The target is a PIN domain-containing protein from Hyphomicrobiales. Its site combines a largely hydrophobic helical surface with loops that expose backbone groups and charged side chains.

Target sequence: MRLLLDTHVLIAFSKGQLERTYPVIATGLALTEHDVALSAVSLWEIAIKARLGKLDAGMPPANLAVFFEAAGLTILPITHHHVVAEVSPEPVTRDPFDRLLLAQCWTEQRFLVTVDHALRDHPLAARFP

Starting binder, 63 residues: MRRRFSDLDEFLSLLTIQRLWRAFLDQRRRRKFAGGSSSFSEDLAFFVAEVRLIKRRERRRRR

In silico complex, binder last:
């Protein structure tokens, strides 16, 4: 599958806690046939919240990109196509970070790997067998 | 001596890399408790180099 990880899943990964925190997601990602990405918007969200003392990513935010790239994740830039996309069905969340993640899934033909109840029911949310 | 992940002859899924990262963090914490002096950036660079080496071996085998 072509996947996009949400920010919570990325933090669990960078802290070495993915399997303990999100075991279903960890099992689903064990298949190497996935094309897995993260968004630059998640890195921005982490950087903001870490500076405010609201989030611990398990490493300085400046190190996250090299870590995730080494792990085999693609880092998606934010493009003008993403920011103007009209996702269907309309997302129920009002969070601009989450809405941009869904817009990138829509535009890039990816499914969002998410733990957020507001996002799980969207057709673009990933389903693992 | 640090445990070299690149000596492993195994397939690297994202879960395997996560498990290696967890083990690396645990080993790093033990070294720091025992008075080790390496920086996080140095330790991360070592981890990244080891993972990249394993992935290069995987690509060769898959061809």
């Amino acid at each position: 599958m072509r996947l996009l990880l949400d920010t919570h899943v990325l933090i669990a990964f960078s802290k070495g806690q993915l399997e303990r925190t999100y075991p279903v997601i960890a099992t689903g990602l064990a298949l190497t046939e996935h094309d897995v990405a993260l968004s630059a918007v998640s890195l921005w969200e982490i950087a903001i919240k870490a500076r405010l003392g609201k989030l611990d990513a398990g490493m300085p935010p400046a190190n996250l990109a090299v870590f995730f790239e080494a792990a085999g994740l693609t880092i998606l830039p934010i493009t003008h196509h993403h920011v103007v996309a009209e996702v269907s069905p309309e997302p129920v969340t009002r969070d601009p970070f989450d809405r941009l993640l869904l817009a990138q899934c829509w535009t890039e033909q990816r499914f969002l790997v998410t733990v957020d109840h507001a996002l799980r029911d969207h057709p673009l949310a990933a389903r693992f067998p | 001596m640090r445990r070299r992940f690149s000596d492993l002859d195994e397939f690297l899924s994202l879960l395997t890399i996560q498990r290696l990262w967890r083990a690396f963090l645990d080993q790093r914490r033990r070294r720091k408790f025992a008075g080790g002096s390496s920086s996080f950036s140095e330790d991360l660079a070592f981890f990244v180099a080891e993972v990249r080496l394993i992935k290069r071996r995987e690509r060769r085998r898959r061809r």

In the starting design, the binder's first helix lies against target Phe13 and the loop from Gly16 to Glu19, while its second covers target Met59, Pro60, Asn63, Phe67 and Ala70. All structures and effects on binding described here are computed predictions, not laboratory measurements. Residues belong to the binder unless assigned to the target.

## Variant 1

Gln18Val in the first helix, with Ser41Leu and Phe47Tyr in the second, is predicted to destabilize the complex greatly. Valine cannot reproduce the hydrogen bond from the Gln18 side chain to the backbone of target Gly16, and tyrosine adds a hydroxyl to a ring resting on target Phe67. No reliable binding geometry emerges, so the edits cannot be judged separately.

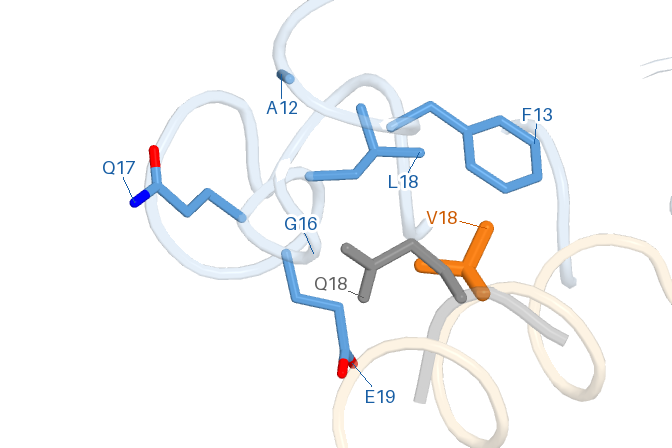
Gln18Val, with the old side chain gray, the new one orange, and target residues including Phe13, Gly16 and Leu18 blue. The close-ups each come from a single predicted structure, whose polar contacts are dashed; the text counts only contacts that most of the models share.

## Variant 2

Arg19Tyr, in the first helix, is expected to hurt. Arginine forms a salt bridge with target Glu19, whereas the neutral tyrosine finds no lasting partner. Losing the charge pair probably outweighs the contacts gained elsewhere, and the starting design remains the incumbent.

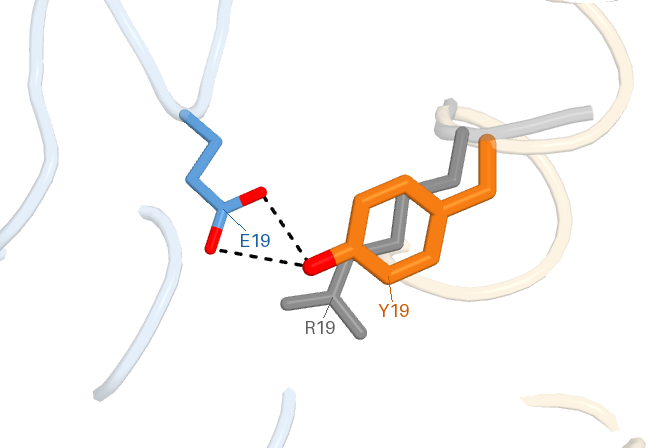
Arg19Tyr beside target Glu19.

## Variant 3

With Ile17Val, the design is predicted to bind more tightly. Both side chains reach from the first helix to target Ala71, so the contacts do not explain the benefit of the smaller one. This variant becomes the incumbent.

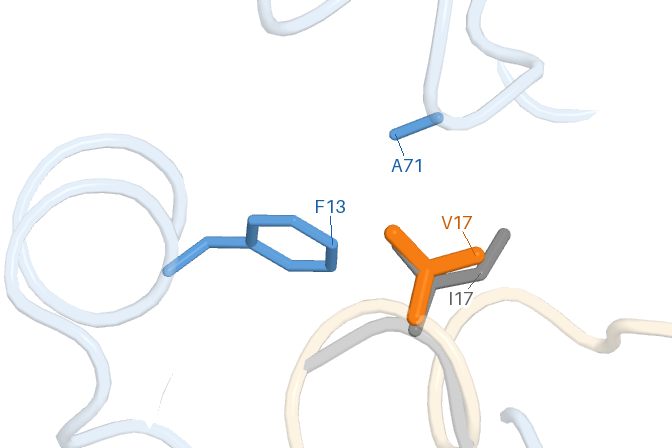
Ile17Val with target Phe13 and Ala71.

## Variant 4

Leu14Phe, Gln18His and Leu44Phe together leave predicted binding about the same. Phe14 trades target Ala71 and Gly72 for Phe13 and Leu29, His18 shifts the backbone hydrogen bonding to target Gln17 and Leu18, and Phe44 extends to target Met59 and Val66. The site seems to accommodate these rings without net benefit, and the edits are not kept.

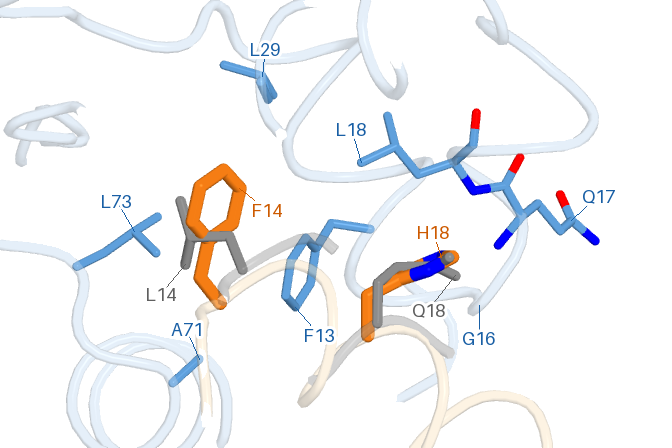
Gln18His and Leu14Phe among target Phe13, Gln17, Leu18, Leu29 and Leu73.

## Variant 5

The calculation strongly disfavors Val51Phe, in the second helix. Valine only grazes target Ala70, while phenylalanine presses against both it and target Ala71. Meanwhile Leu14 loses target Ala71 and Gln18 changes backbone partner, suggesting that the added bulk disturbs the seating of the first helix.

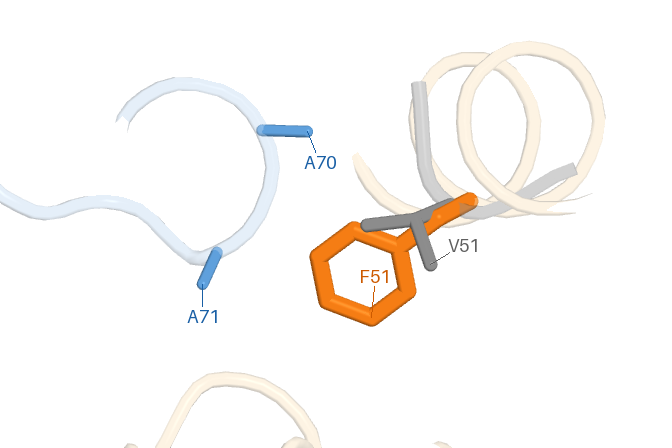
Val51Phe beside target Ala70 and Ala71.

## Variant 6

Leu14Pro is expected to make little difference. Proline retains target Val36 and Leu73 and exchanges target Ala71 and Gly72 for Phe13. Although it often disrupts helices, it may be tolerated this near the start of one. The incumbent keeps leucine.

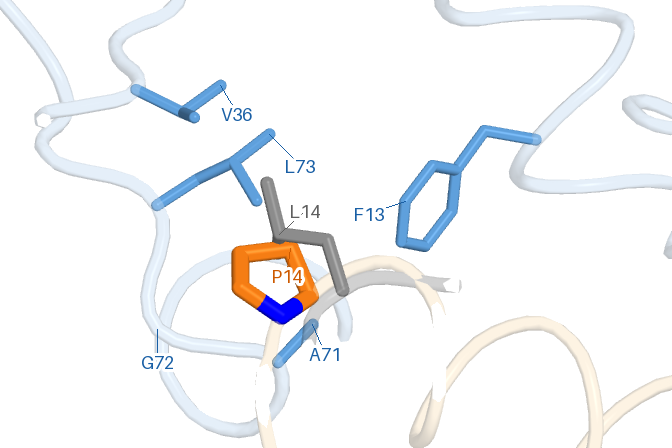
Leu14Pro with target Phe13, Val36, Ala71, Gly72 and Leu73.

## Variant 7

The Lys55Asn variant is predicted to bind more weakly. Lys55, late in the second helix, leans on target Ala71, whereas asparagine makes no sustained contact. The long hydrocarbon stem of lysine probably supplies reach that the shorter amide lacks.

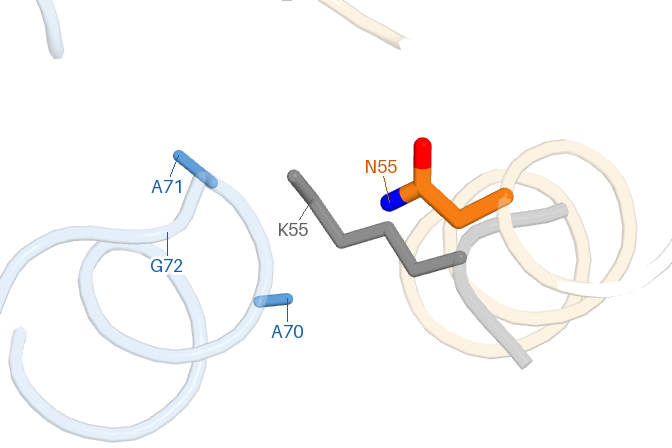
Lys55Asn near target Ala70, Ala71 and Gly72.

## Variant 8

Combining Arg19Tyr, Trp21Thr and Leu44His is expected to hurt severely, and the binder can no longer be placed with confidence. In the incumbent, Trp21 hydrogen-bonds to the backbone of target Ser14 and covers target Met59 and Phe67, a double role that threonine is probably too small to fill. Histidine also brings polarity to where Leu44 meets target Phe67. Either edit may compound the cost already seen for Arg19Tyr.

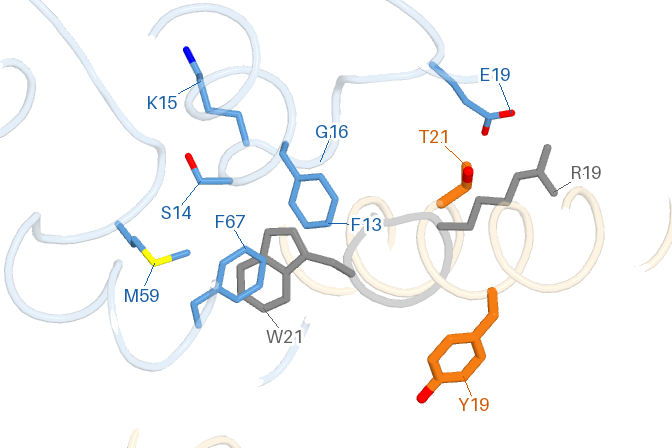
Trp21Thr and Arg19Tyr, superimposed on the incumbent's pose, with target Ser14, Glu19, Met59 and Phe67.

## Variant 9

Leu15Val, Thr16Val and Gln18Asp, all in the first helix, are together predicted to stabilize the complex. Where Gln18 bonds to the backbone of target Gly16, Asp18 bonds to that of target Gln17, Leu18 and Glu19. A carboxylate suits a run of backbone NH groups, which may offset the nearby negative charge of target Glu19.

Val15 keeps target Ala30 and swaps target Glu19 for Ala26, while position 16 stays off the interface. Val17, Trp21 and Arg22 also gain contacts. No single edit can take the credit, and all three pass into the new incumbent.

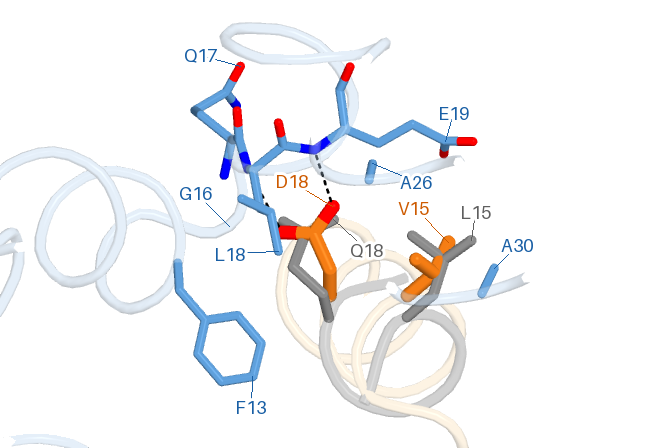
Gln18Asp and Leu15Val with target Phe13, Gly16 to Glu19, Ala26 and Ala30.

## Variant 10

Leu44Ala is disfavored by the calculation. Leucine spans the gap from the second helix to target Asn63 and Phe67, and alanine reaches neither. A new contact between Val48 and target Val66 apparently fails to make up for the lost packing.

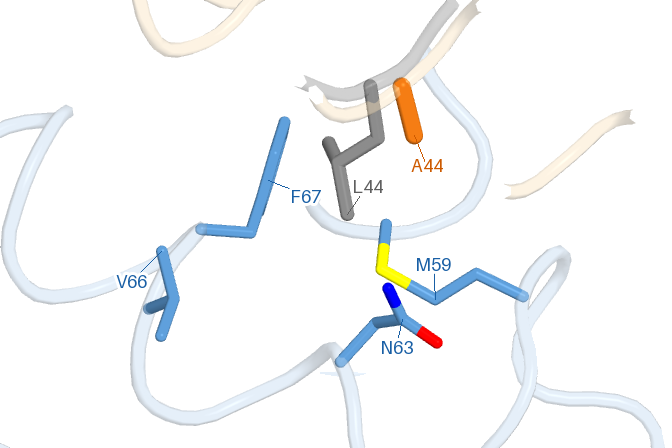
Leu44Ala opposite target Met59, Asn63, Val66 and Phe67.

## Variant 11

With Phe40Gln, Ser41Val and Lys55Gln, binding is predicted to be much weaker. Gln40 keeps target Pro60 but loses target Met59, Val41 gives up a marginal contact with target Asn63, and Gln55 leaves target Ala71. The glutamines bond instead to the backbone of target Gly58 and Ala70, respectively. Such bonds compete with water and may be poor substitutes for nonpolar packing.

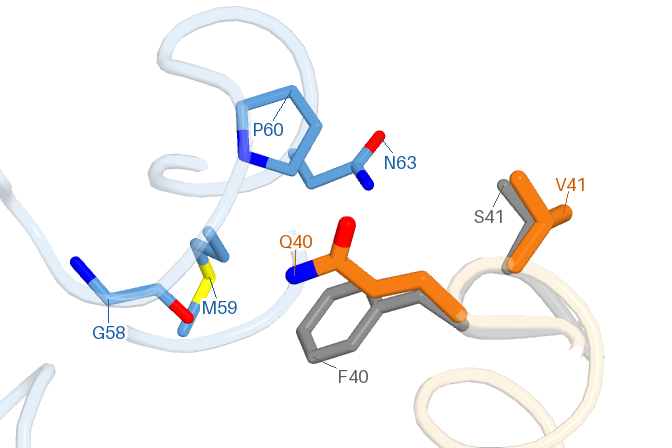
Phe40Gln and Ser41Val with target Gly58, Met59, Pro60 and Asn63.

## Variant 12

Phe47Arg is predicted to destabilize the complex sharply. Phe47 pairs its ring with target Phe67, and with arginine there the binder has no dependable placement. The likely cause is a charge replacing aromatic packing in a hydrophobic patch.

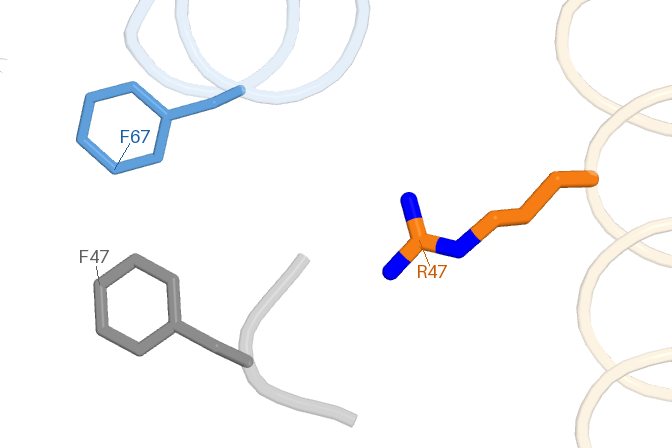
Phe47Arg, superimposed on the incumbent's pose, beside target Phe67.

## Variant 13

Asp18Gly, Trp21Lys and Lys55Ala are, as a set, heavily disfavored by the calculation. They remove the loop-binding carboxylate, the indole over target Met59 and Phe67, and the chain that reaches target Ala71. Glycine may also loosen the helix. No convincing bound arrangement remains from which to apportion the loss.

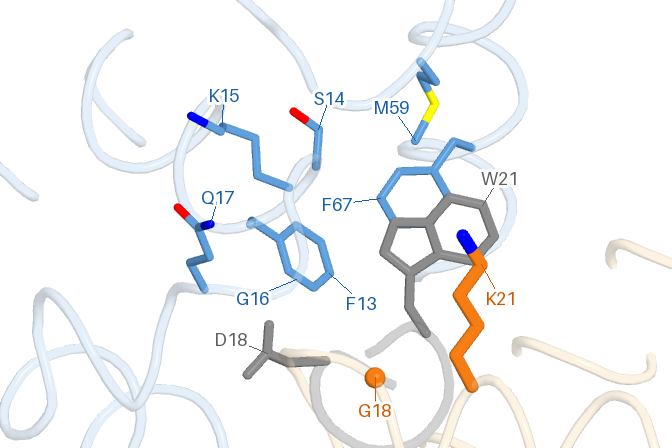
Trp21Lys and Asp18Gly with target Phe13 to Gln17, Met59 and Phe67.

## Variant 14

Asp9Asn leaves predicted binding essentially unchanged. Neither residue engages the target from this loop ahead of the first helix, so the charge seems unimportant. The incumbent stands.

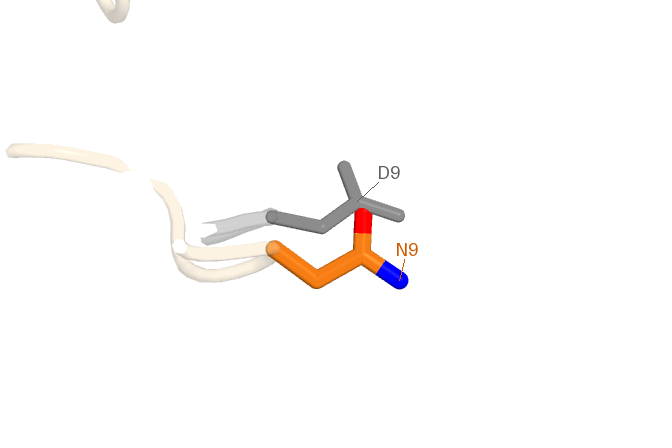
Asp9Asn, with no target residue close enough to draw.

## Variant 15

The loop edits Phe5Leu and Phe11Asp, joined by the reversion Asp18Gln, are expected to hurt. Position 5 stays clear of the target, and position 11 loses a faint contact with target Glu33. Gln18 still rests against the target loop but lacks aspartate's backbone hydrogen bonds, and Arg22 loses its bond to target Gly16. A looser hold on that loop is a plausible cause, though the reversion is not tested alone.

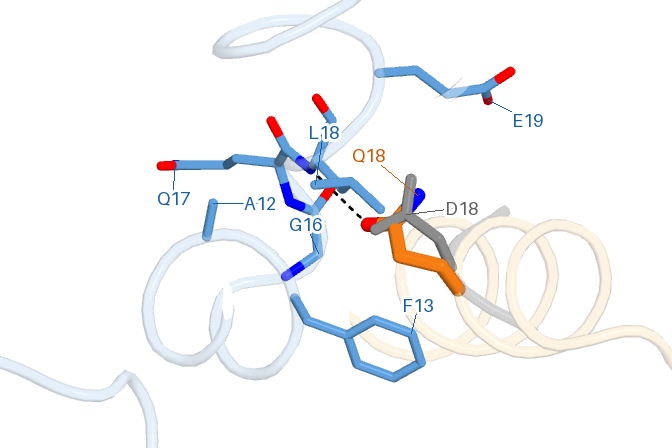
Asp18Gln with target Ala12, Phe13 and Gly16 to Glu19.

## Variant 16

A variant carrying Asp18Gln, Lys55Ala and Glu58Val is predicted to bind far more weakly. Gln18 retains a backbone bond only to target Gln17, Ala55 falls short of target Ala71, and Arg22 loses its salt bridge with target Glu19. Position 58 has no persistent partner in either form. Losses on both helices probably add together.

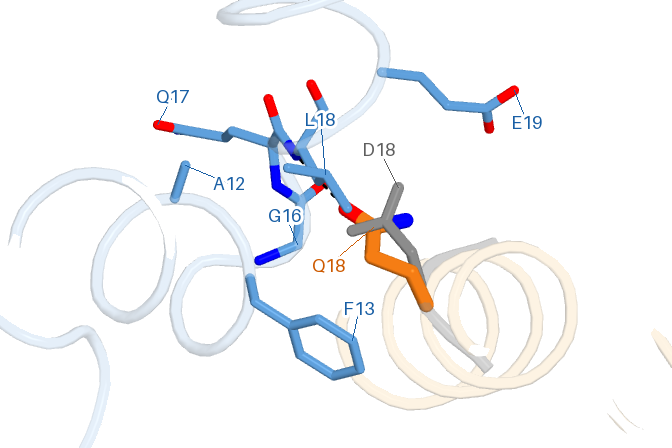
Asp18Gln beside target Phe13 and the Gly16 to Glu19 loop.

## Variant 17

The calculation disfavors Leu25Lys, in the first helix. Leucine merely brushes target Lys15 and Gly16, while lysine gains a hydrogen bond to the backbone of target Gly58. The contacts alone do not account for the decline.

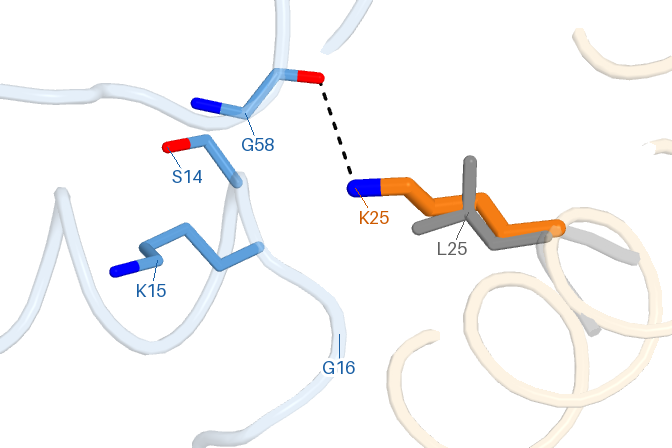
Leu25Lys with target Ser14, Lys15, Gly16 and Gly58.

## The resulting design

The best design overall is variant 9, which carries Leu15Val, Thr16Val, Ile17Val and Gln18Asp. Its interface is modelled with confidence, and it is predicted to bind much more tightly than the starting design.

Final sequence: MRRRFSDLDEFLSLVVVDRLWRAFLDQRRRRKFAGGSSSFSEDLAFFVAEVRLIKRRERRRRR

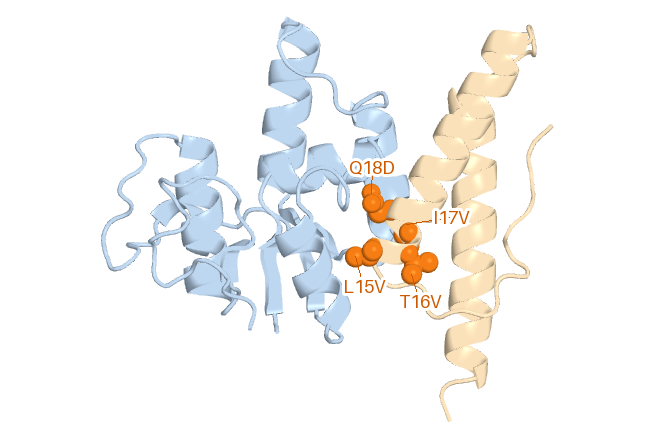
The final complex, with the target pale blue, the binder pale orange and side chains that differ from the start as orange spheres.

Against this target, the predictions favor a polar grip on the Gly16 to Glu19 loop, flanked by hydrophobic packing. In the first helix, that means Asp18 accepting backbone hydrogen bonds, Arg19 and Arg22 pairing with target Glu19, and Trp21 bridging target Ser14, Met59 and Phe67. Valine is preferred to isoleucine at 17 and fits at 15, while position 14 tolerates several nonpolar shapes.

In the second helix, the predictions favor aromatic rings at 40 and 47, a sizeable hydrophobic side chain at 44, and the reach of lysine at 55. They disfavor a bulky ring at 51, lysine at 25, charge or lost bulk against target Phe67, and new hydrogen bonds obtained at the expense of nonpolar packing.